The target is an RBD domain-containing protein from Spirurina: MRANDLIQLQSRYPSMELDRRLEQCSTFNVEYVDEEGRIIETADKVQPLPRQKLHECLDAKLRQWGLSPEYVAFFVENSRTPLPDNCDAGYLAGHRIVVRA

The starting antibody Fv, numbered sequentially along each chain, is: VH: QVQLQQSGAELMNPGASVKISCKSTGYTSTSYTIEWVKQRPGHGLEWMGEIISKSGLVNHNEKFKGKAIFTADASSNTAYMELSSLTSEDSAVYYCARVVIVGNTEEEYWGQGTLVTVSA VL: DVLMTQTPLSLPVSLGDQASISCRSSQTLNLFYGGNSLEWYLQKPGQSPKLLIYKVSNRYSGVPDRVSGSGSGTDFTLKISRVEAEDLGVYYCFQTSQWTKTFGGGTKLEIK

Predicted starting complex, target first:
């Protein structure tokens, strides 16, 4: 999904459960996992800046873990759908984000 | 143990809207994805999109943007798909499926399907 | 979107035969993004699809050993070593490696 599609999606569903959750939480948690889903590293209470993209928000942490942002994928909790690189990190507040390399 | 129960068949007039429900019963995790699949009579399966139950994040197949709206009510463990401006092309069985990644495996459950018939 | 092409469209067999169904993607499936890539489903008349294989080759719970999946890149195969009556129906491949997910067109496994 491109950045414009995400913005259009958000405007399309302004009254949904997502908006209520965002008002109640501003941070998200991250788990870096191996191919078997075992946790290698974690980062708790990651705070995105306004309109910050996900890859920008996690760049420093990924580098600390020895990961290149170009070679990882991000997932919301137990979803099997990889998030777009240009996903607004604020959409993820209150959730567990899984990183796979 | 986990079951998905979809709302019943719908006979609709052209131009109307219909909202299909997909209720999860049994033990459920804190977050899961509900996917929606269309199957016209005599045709194969077509992926329409998905919603992540806790966040409300939606991923649409581009073909169904503007046609289908996905929502979820986490307190009742129910996901919804609303189809608008119905035409005969929307006559199909619609399935919901719940998918959860558990470690390196998947758990997957399907609803029984909801037939939508749009009169000519 | 990734186009998933299944062959054959119809596969008539005798019980006990080996069956082989092919699925080809229009581009390499990204197996590195968390292991969600290529799945196989069976749908019997009037029933919901049932997951058989996930991550190319992993059998889902309750799927018999005679059903196996393989492949990489753009070419994937489902094999049934000895077809039984319960194996009859329409098989679909399904790619989950992209934002937009796509099914193959289906292969009907039926008695000669």
């Amino acid at each position: 999904m491109r950045a414009n599609d995400l913005i259009q999606l958000q405007s399309r569903y302004p009254s949904m459960e997502l908006d209520r959750r965002l008002e109640q939480c501003s941070t998200f948690n991250v788990e870096y996992v191996d191919e078997e889903g075992r946790i290698i590293e974690t980062a708790d209470k990651v705070q995105p800046l306004p309109r910050q993209k996900l890859h920008e928000c996690l760049d420093a942490k990924l580098r600390q873990w020895g990961l290149s942002p170009e070679y990882v994928a991000f997932f919301v909790e137990n979803s099997r759908t990889p998030l777009p690189d240009n996903c607004d990190a604020g959409y993820l507040a209150g959730h567990r984000i899984v990183v796979r390399a | 143990q986990v079951q998905l129960q979809q709302s019943g068949a719908e006979l609709m007039n052209p131009g109307a809207s219909v909202k299909i429900s997909c209720k999860s019963t049994g033990y459920t995790s804190t977050s899961y994805t509900i996917e929606w699949v269309k199957q016209r009579p005599g045709h194969g399966l077509e992926w329409m999109g998905e919603i992540i139950s806790k966040s409300g994040l939606v991923n649409h197949n581009e073909k169904f943007k503007g046609k289908a709206i996905f929502t979820a009510d986490a307190s009742s463990n129910t996901a919804y798909m609303e189809l608008s401006s119905l035409t005969s092309e929307d006559s199909a069985v619609y399935y919901c499926a719940r998918v959860v990644i558990v470690g390196n495996t998947e758990e997957e459950y399907w609803g029984q399907g909801t037939l939508v018939t749009v009169s000519a | 979107d990734v186009l998933m092409t299944q062959t054959p469209l119809s596969l008539p067999v005798s019980l006990g035969d080996q069956a082989s169904i092919s699925c080809r993607s229009s581009q390499t499936l990204n197996l590195f993004y968390g292991g969600n890539s290529l799945e196989w489903y069976l749908q019997k008349p009037g029933q919901s699809p049932k997951l058989l294989i996930y991550k190319v080759s992993n059998r889902y719970s309750g799927v018999p050993d005679r059903v196996s999946g393989s492949g990489s890149g753009t070419d994937f195969t489902l094999k049934i070593s000895r077809v039984e009556a319960e194996d009859l129906g329409v098989y679909y491949c399904f790619q989950t490696s992209q934002w937009t997910k796509t099914f193959g067109g289906g292969t009907k496994l039926e008695i000669k």

All structures and binding effects here are predicted, not measured, and may be mistaken.

The first mutant combines heavy p.Ser29Tyr/p.Leu57Ile with light p.Glu39Tyr/p.Phe94Thr. Heavy Ser29 has no steady contact, Leu57 rests on target Val76, light Glu39 salt-bridges target Arg80, and Phe94 grazes that arginine. Relative to the start, predicted binding is about unchanged, so the start remains the current lead. The pose shifts, Ile57 moves to target His95, and Tyr39 packs against Arg80. New hydrogen bonds to target Ser79 and Pro82 may offset the lost salt bridge.

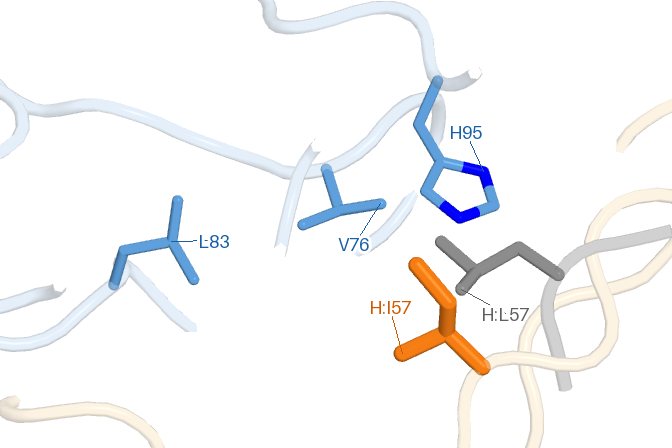
Heavy p.Leu57Ile near target Val76, Leu83 and His95, with the old side chain gray, the new one orange and target residues blue. In every panel, a dashed line is a polar contact in that particular model; the discussion ignores those that don't recur across predictions.

Next comes heavy p.Ser29Asp/p.Val100Ile/p.Ile101Val with light p.Phe32Arg. Heavy Ser29 and light Phe32 have no steady partners. In CDR-H3, Val100 packs on target Asn78, while Ile101 hydrogen-bonds to it backbone to backbone and leans on Arg80. With these swaps, binding would probably improve, and the mutant becomes the current lead. The CDR-H3 contacts survive, light Arg32 reaches target Glu70 and Tyr71 and salt-bridges Asp85, and neighboring Tyr33 gains target Phe75. This wider CDR-L1 footprint plausibly helps, though no swap is isolated.

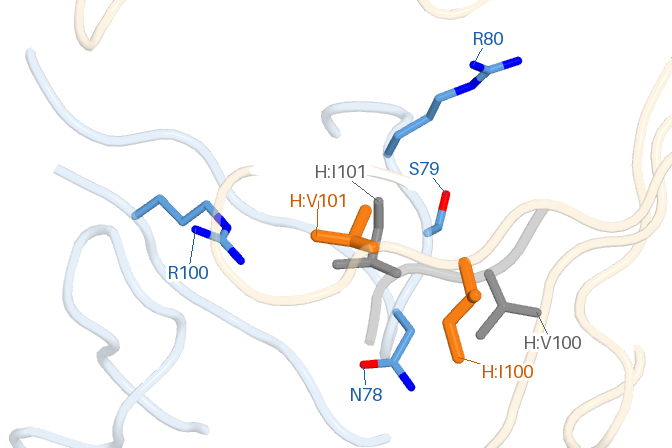
Heavy p.Val100Ile/p.Ile101Val with target Asn78, Ser79, Arg80 and Arg100.

Now take heavy p.Ser31Asn/p.Val58Gly/p.Gly103Asp with light p.Thr96Ser. Heavy Ser31 hydrogen-bonds to target Glu77 and Asn78, Val58 brushes Met16, the Gly103 backbone bonds to Arg100, and light Thr96 sits against Arg80. Honestly, this looks like a step backward in the model. Asn31 bonds only to the Glu77 backbone, Asp103 finds no steady partner, and heavy Leu57 leaves target Val76 and His95 as the pose moves. Exchanging glycines in and out may disturb the loop shapes.

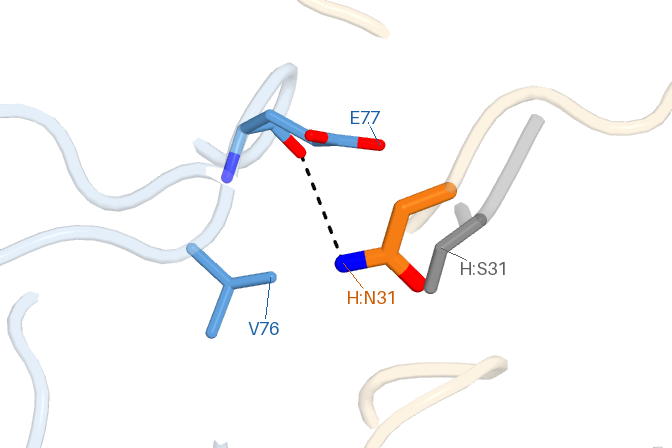
Heavy p.Ser31Asn near target Val76 and Glu77, with the old binder laid onto the new pose.

Heavy p.Glu35Ser, on its own, replaces a CDR-H1 glutamate that salt-bridges target Arg80. All told, this mutant is predicted to bind far more weakly, and it cannot be placed on the target with confidence. Serine is short and neutral, so the natural inference is that Arg80 needs a carboxylate reaching it from this position.

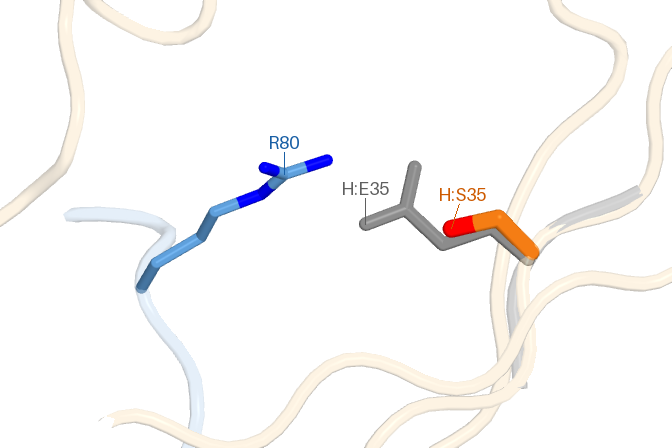
Heavy p.Glu35Ser beside target Arg80, laid onto the earlier pose.

Light p.Lys101Glu reverses a charge in CDR-L3. The lysine packs against and hydrogen-bonds to target Thr81, with its positive charge close to Arg80. For this mutant, the modelled interface binds worse. Glu101 keeps the Thr81 contacts, but the pose shifts, heavy Ile100 loses target Asn78, and light Arg32 loses its bridge to Asp85. Several acids already surround Arg80, so the lysine may be balancing them, and removing an apparent repulsion need not pay.

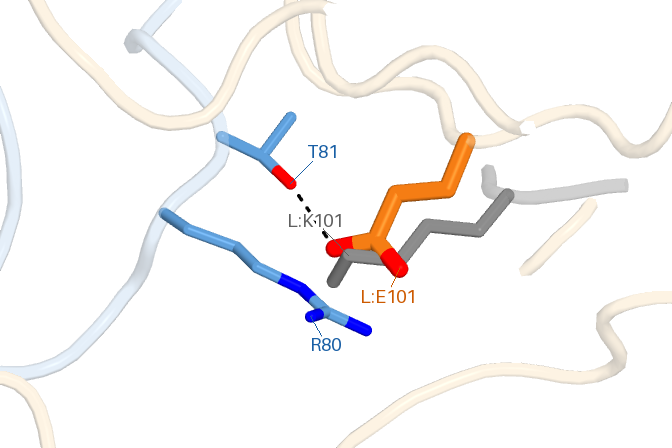
Light p.Lys101Glu with target Arg80 and Thr81.

Heavy p.Thr33Glu/p.Ile52Pro/p.Leu57Glu is paired with light p.Arg32Leu. Heavy Thr33 skims target Ser79, Ile52 and Leu57 cover Val76, and Leu57 also meets Met16 and His95. Light Arg32 holds Glu70, Tyr71 and Asp85. Against the current lead, predicted binding deteriorates sharply, with no reliable pose. Putting proline and a charge over the hydrophobic Val76 is a likely cause, but the swaps cannot be separated.

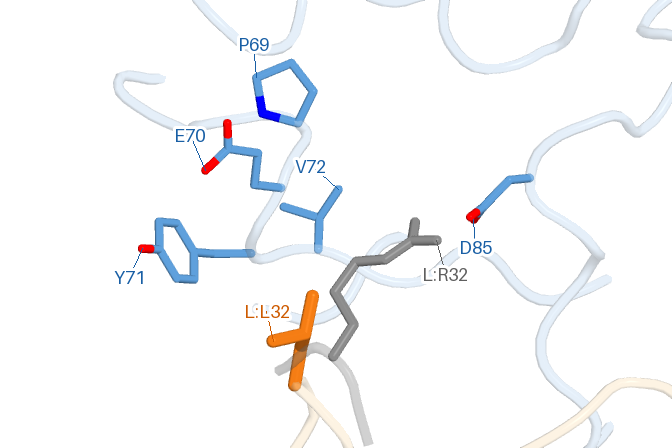
Light p.Arg32Leu with target Pro69 through Val72 and Asp85.

Heavy p.Leu57Met changes only the CDR-H2 leucine lying on target Met16, Val76 and His95. Binding would probably be about the same, and the current lead stays. Methionine keeps Val76 and His95 while giving up Met16, which suggests that a flexible hydrophobic side chain of similar size is enough here.

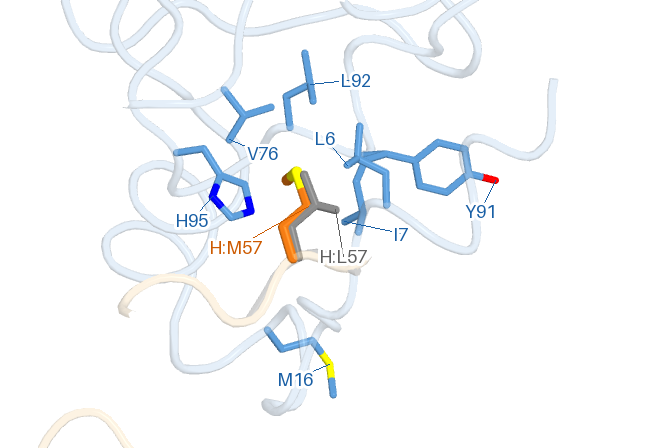
Heavy p.Leu57Met among target residues including Met16, Val76 and His95.

Consider heavy p.Leu57Val/p.Asn59Gln with light p.Tyr33Gln/p.Gln98Tyr. Heavy Leu57 covers the Val76 patch, heavy Asn59 and light Gln98 just reach target Thr81, and light Tyr33 lies across Ala73, Phe75, Arg100 and Ala101. Frankly, the prediction looks like a long step backward, and no convincing complex forms. Glutamine lacks the tyrosine's broad ring and valine is shorter than leucine, so both packing patches may suffer together.

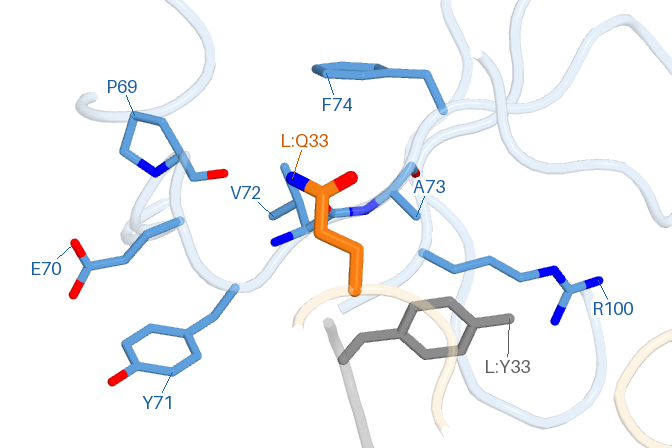
Light p.Tyr33Gln near target Tyr71, Ala73 and Arg100, laid onto the earlier pose.

The next mutant joins heavy p.Gly56Leu to light p.Arg32Leu/p.Phe94Met/p.Thr96Leu. Heavy Gly56 has no steady contact, light Arg32 bridges to target Asp85, and Phe94 and Thr96 border Arg80. On balance, it is expected to bind much as the current lead does, and is not adopted. Leu32 loses the arginine's contacts and light Tyr33 slips off target Phe75 and Arg100, while Met94 and Leu96 stay beside Arg80. The contacts do not explain why this costs so little, but the Asp85 bridge appears dispensable here.

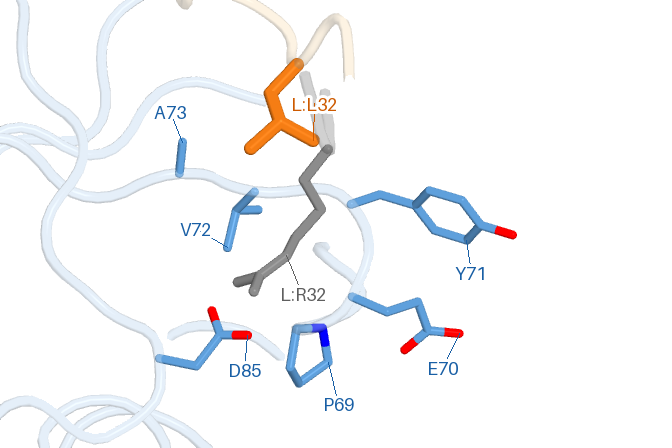
Light p.Arg32Leu with target Pro69 through Ala73 and Asp85.

Heavy p.Ile52Trp/p.Val99Arg comes with light p.Phe94Tyr/p.Thr96Ser. Heavy Ile52 packs on target Val76, while heavy Val99 and light Thr96 flank Arg80, with Phe94 at the margin. The modelled interface binds far worse, and no pose is trustworthy. An arginine at heavy 99 would bring bulk and like charge against Arg80, and tryptophan may not fit over Val76. Either could be responsible.

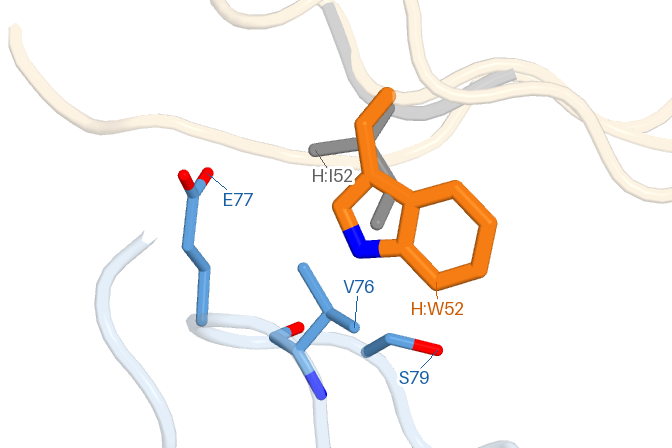
Heavy p.Ile52Trp near target Val76, Glu77 and Ser79, laid onto the earlier pose.

Then there is heavy p.Gly56Leu/p.Leu57Glu/p.Gly103Glu with light p.Arg32Leu. Heavy Gly56 is free, Leu57 covers target Val76, the Gly103 backbone bonds to Arg100, and light Arg32 pairs with Asp85. Predicted binding falls steeply from the current lead, leaving the pose unresolved. Both swaps to leucine were tolerated earlier, so suspicion falls on the glutamates. One puts charge on a hydrophobic patch, and the other may restrict the CDR-H3 backbone.

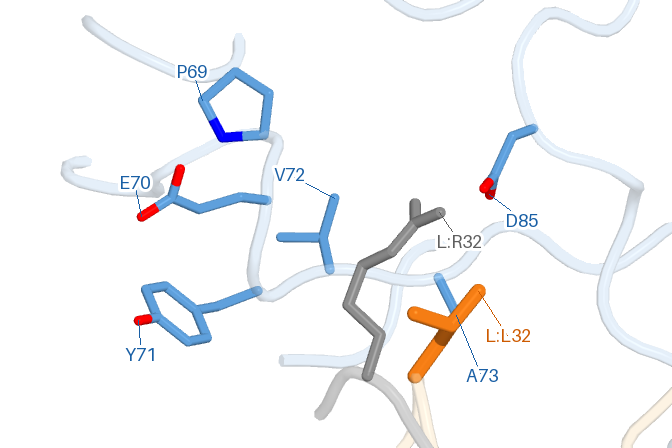
Light p.Arg32Leu near target Glu70, Tyr71 and Asp85, laid onto the earlier pose.

In heavy p.Ser55Asn/p.Glu106Met with light p.Phe94Ala/p.Trp99Phe, heavy Ser55 starts out hydrogen-bonded to target His95 and Glu106 salt-bridged to Arg80. Light Phe94 grazes Arg80, and Trp99 spans Met16, Thr81, Leu83 and Pro84. With these swaps, binding would probably be badly compromised, and no dependable pose emerges. A smaller ring may cover the Leu83 and Pro84 surface poorly, though the polar contacts change at the same time.

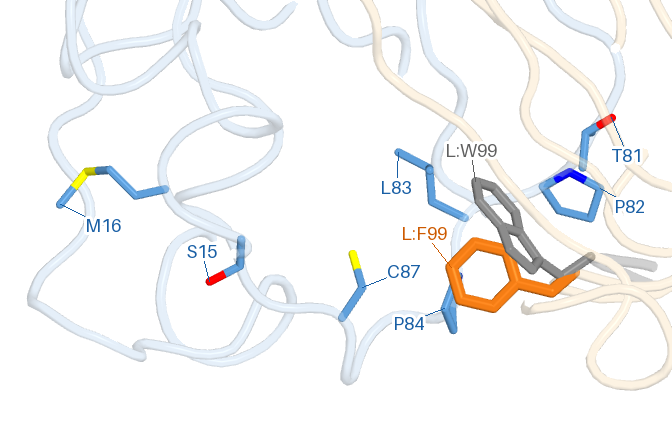
Light p.Trp99Phe with target Met16 and Thr81 through Pro84.

Heavy p.Thr30Val/p.Thr33Ile/p.Leu57Ala/p.Val58Ala leaves the light chain alone. Thr30, Thr33 and Val58 lightly touch target Asn78, Ser79 and Met16 respectively, while Leu57 packs on Met16, Val76 and His95. This looks like a major setback in the model, which cannot settle on a pose. Alanine probably leaves Val76 underpacked, although the loss of both threonine hydroxyls could also matter.

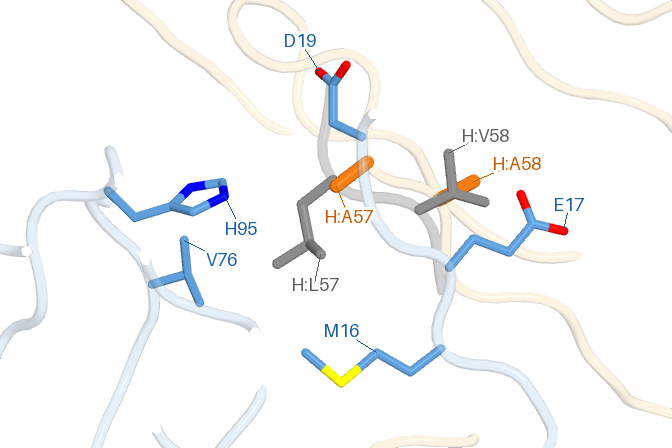
Heavy p.Leu57Ala/p.Val58Ala near target Met16, Val76 and His95, laid onto the earlier pose.

Another mutant carries heavy p.Val58Ser/p.Val101Ile and light p.Arg32Trp/p.Ser97Leu. Heavy Val58 brushes target Met16, and Val101 holds Asn78 and Arg80. Light Arg32 meets Glu70, Tyr71 and Asp85, and Ser97 skims Pro82. Taken together, it is predicted to bind much more weakly, without a credible pose. Ile101 was accommodated in the starting design, so crowding by the larger light-chain residues is a more plausible explanation.

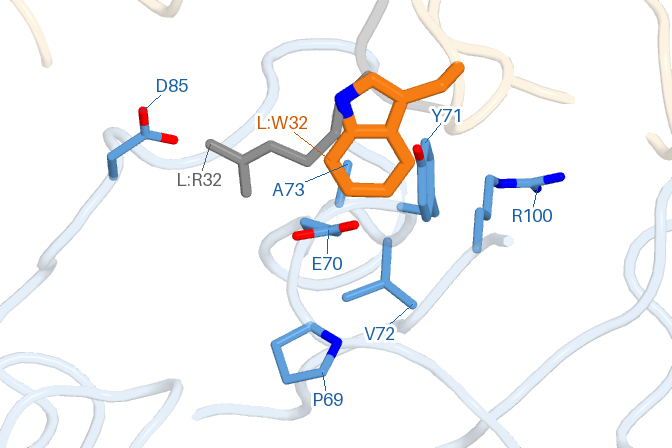
Light p.Arg32Trp near target Glu70, Tyr71 and Asp85, laid onto the earlier pose.

Heavy p.Glu35Ala/p.Leu57Met is combined with light p.Tyr33Arg/p.Phe94Leu. Heavy Glu35 bridges to target Arg80, Leu57 covers Val76, light Tyr33 lies on Ala73, Phe75, Arg100 and Ala101, and Phe94 borders Arg80. For this mutant, the computed interface is far weaker and its placement uncertain. Met57 was neutral alone, whereas losing the Glu35 carboxylate was already enough to cause such a drop. Arg33 may add repulsion from target Arg100.

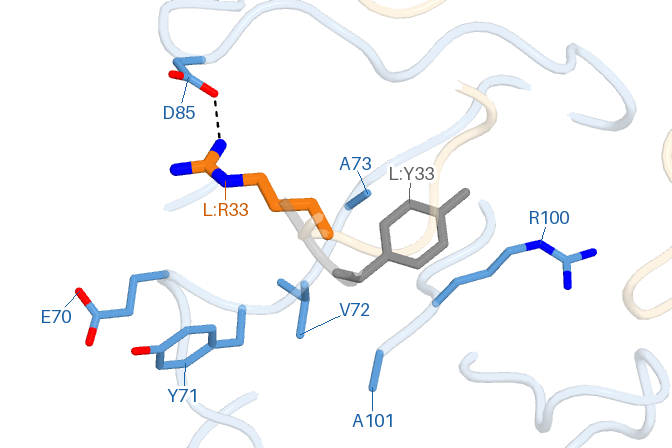
Light p.Tyr33Arg with target Tyr71, Ala73, Arg100 and Ala101.

Next is heavy p.Ser53Pro/p.Val58Thr/p.Glu106Tyr with light p.Phe94Ile. Heavy Ser53 has no steady contact, Val58 brushes target Met16, Glu106 salt-bridges Arg80, and light Phe94 grazes it. Relative to the current lead, predicted binding improves, so this mutant takes over. Tyr106 now packs on Arg80, and the other new residues make no steady contact. Heavy Lys54 gains a bridge to target Glu77 and light Trp99 reaches Val76, although heavy Glu108 loses Arg80 and Glu50 loses Thr81. An aromatic ring can suit arginine's flat guanidinium group, and proline may stiffen CDR-H2, but the credit cannot be divided.

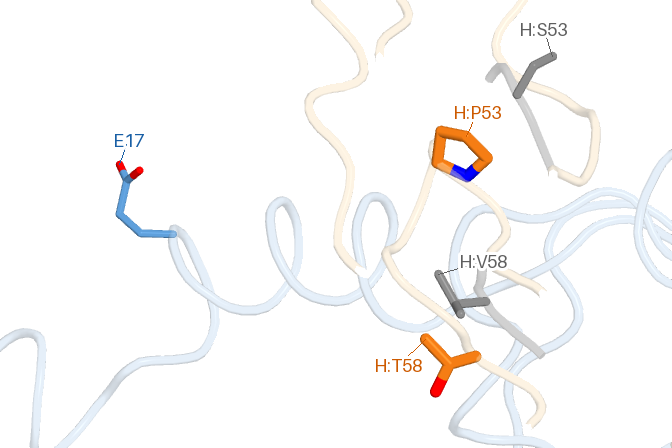
Heavy p.Ser53Pro/p.Val58Thr with target Glu17.

On that background comes heavy p.Ser55Gln/p.Val101Thr with light p.Arg32Trp/p.Glu39Gln. Heavy Ser55 hydrogen-bonds to target His95, and Val101 holds Asn78 and Arg80. Light Arg32 rests on Tyr71, and Glu39 bridges to Arg80. Binding would probably be severely compromised, as no well-defined pose remains. Neutralizing Glu39 may cost more now that heavy Glu106 is gone, though Trp32 and a larger residue at heavy 55 each appeared in earlier steep losses too.

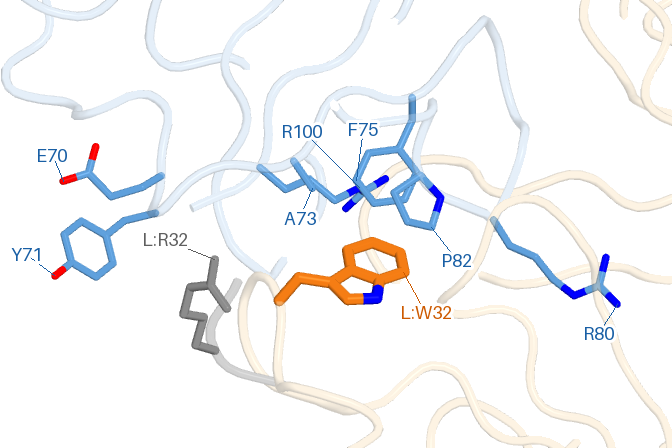
Light p.Arg32Trp near target Glu70, Tyr71 and Phe75, laid onto the earlier pose.

Heavy p.Tyr32Met is a single swap in CDR-H1, where the tyrosine only just reaches target Asn78. Honestly, this one looks like an improvement in the model, and it becomes the current lead. Methionine touches Asn78 just as lightly, but heavy Val101 gains a further backbone hydrogen bond to it. The effect seems indirect, perhaps because a slimmer neighbor lets CDR-H3 settle.

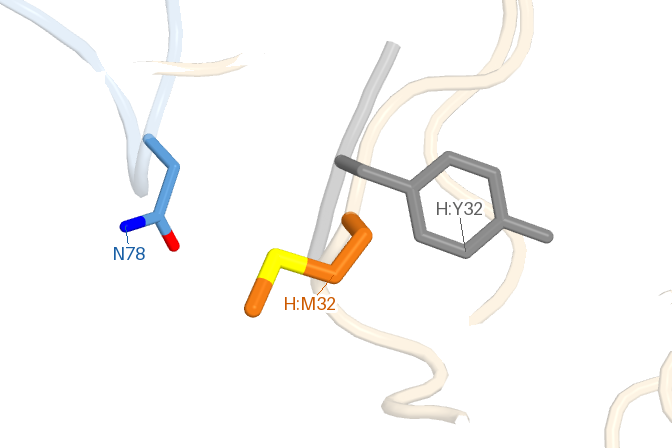
Heavy p.Tyr32Met beside target Asn78.

That mutant is the best overall, with a confidently modelled interface and predicted binding far better than the start. It carries heavy p.Ser29Asp/p.Tyr32Met/p.Ser53Pro/p.Val58Thr/p.Val100Ile/p.Ile101Val/p.Glu106Tyr and light p.Phe32Arg/p.Phe94Ile, and its sequence is: VH: QVQLQQSGAELMNPGASVKISCKSTGYTDTSMTIEWVKQRPGHGLEWMGEIIPKSGLTNHNEKFKGKAIFTADASSNTAYMELSSLTSEDSAVYYCARVIVVGNTYEEYWGQGTLVTVSA VL: DVLMTQTPLSLPVSLGDQASISCRSSQTLNLRYGGNSLEWYLQKPGQSPKLLIYKVSNRYSGVPDRVSGSGSGTDFTLKISRVEAEDLGVYYCIQTSQWTKTFGGGTKLEIK

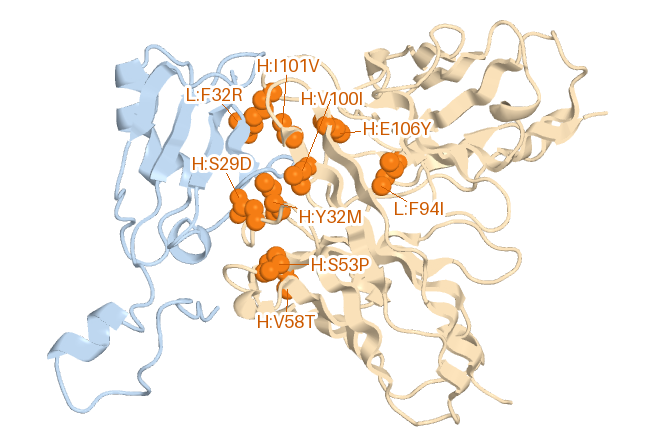
The final complex, with the target pale blue, the binder pale orange and side chains that differ from the start as orange spheres.

Above all, the predictions favor a binder that encloses target Arg80. That means an acid at heavy 35, supported by light Glu39, with packing from heavy Val99, Val101 and Tyr106. Light Lys101 is worth keeping despite its like charge. Along the same target loop, Asn78 takes backbone hydrogen bonds from heavy Val101 and packing from Ile100, while Glu77 pairs with heavy Lys54.

Around this center, the models favor aliphatic side chains at heavy 52 and 57 over target Val76 and His95, with leucine or methionine at 57 and a small hydrogen-bonding serine at 55. They favor large aromatics at light 99, over target Leu83 and Pro84, and light 33, over Ala73 and Phe75. At the rim, heavy Asn104 bonds to target Glu36, and light Arg32 offers a bridge to Asp85 that seems optional.

The clearest swaps to avoid are removing the heavy Glu35 carboxylate and reversing the charge of light Lys101. With less certainty, since these came in combinations, the predictions also disfavor charged or short residues at heavy 57, acids at heavy 103, arginine at heavy 99, tryptophan at light 32, and replacing light Tyr33 or Trp99.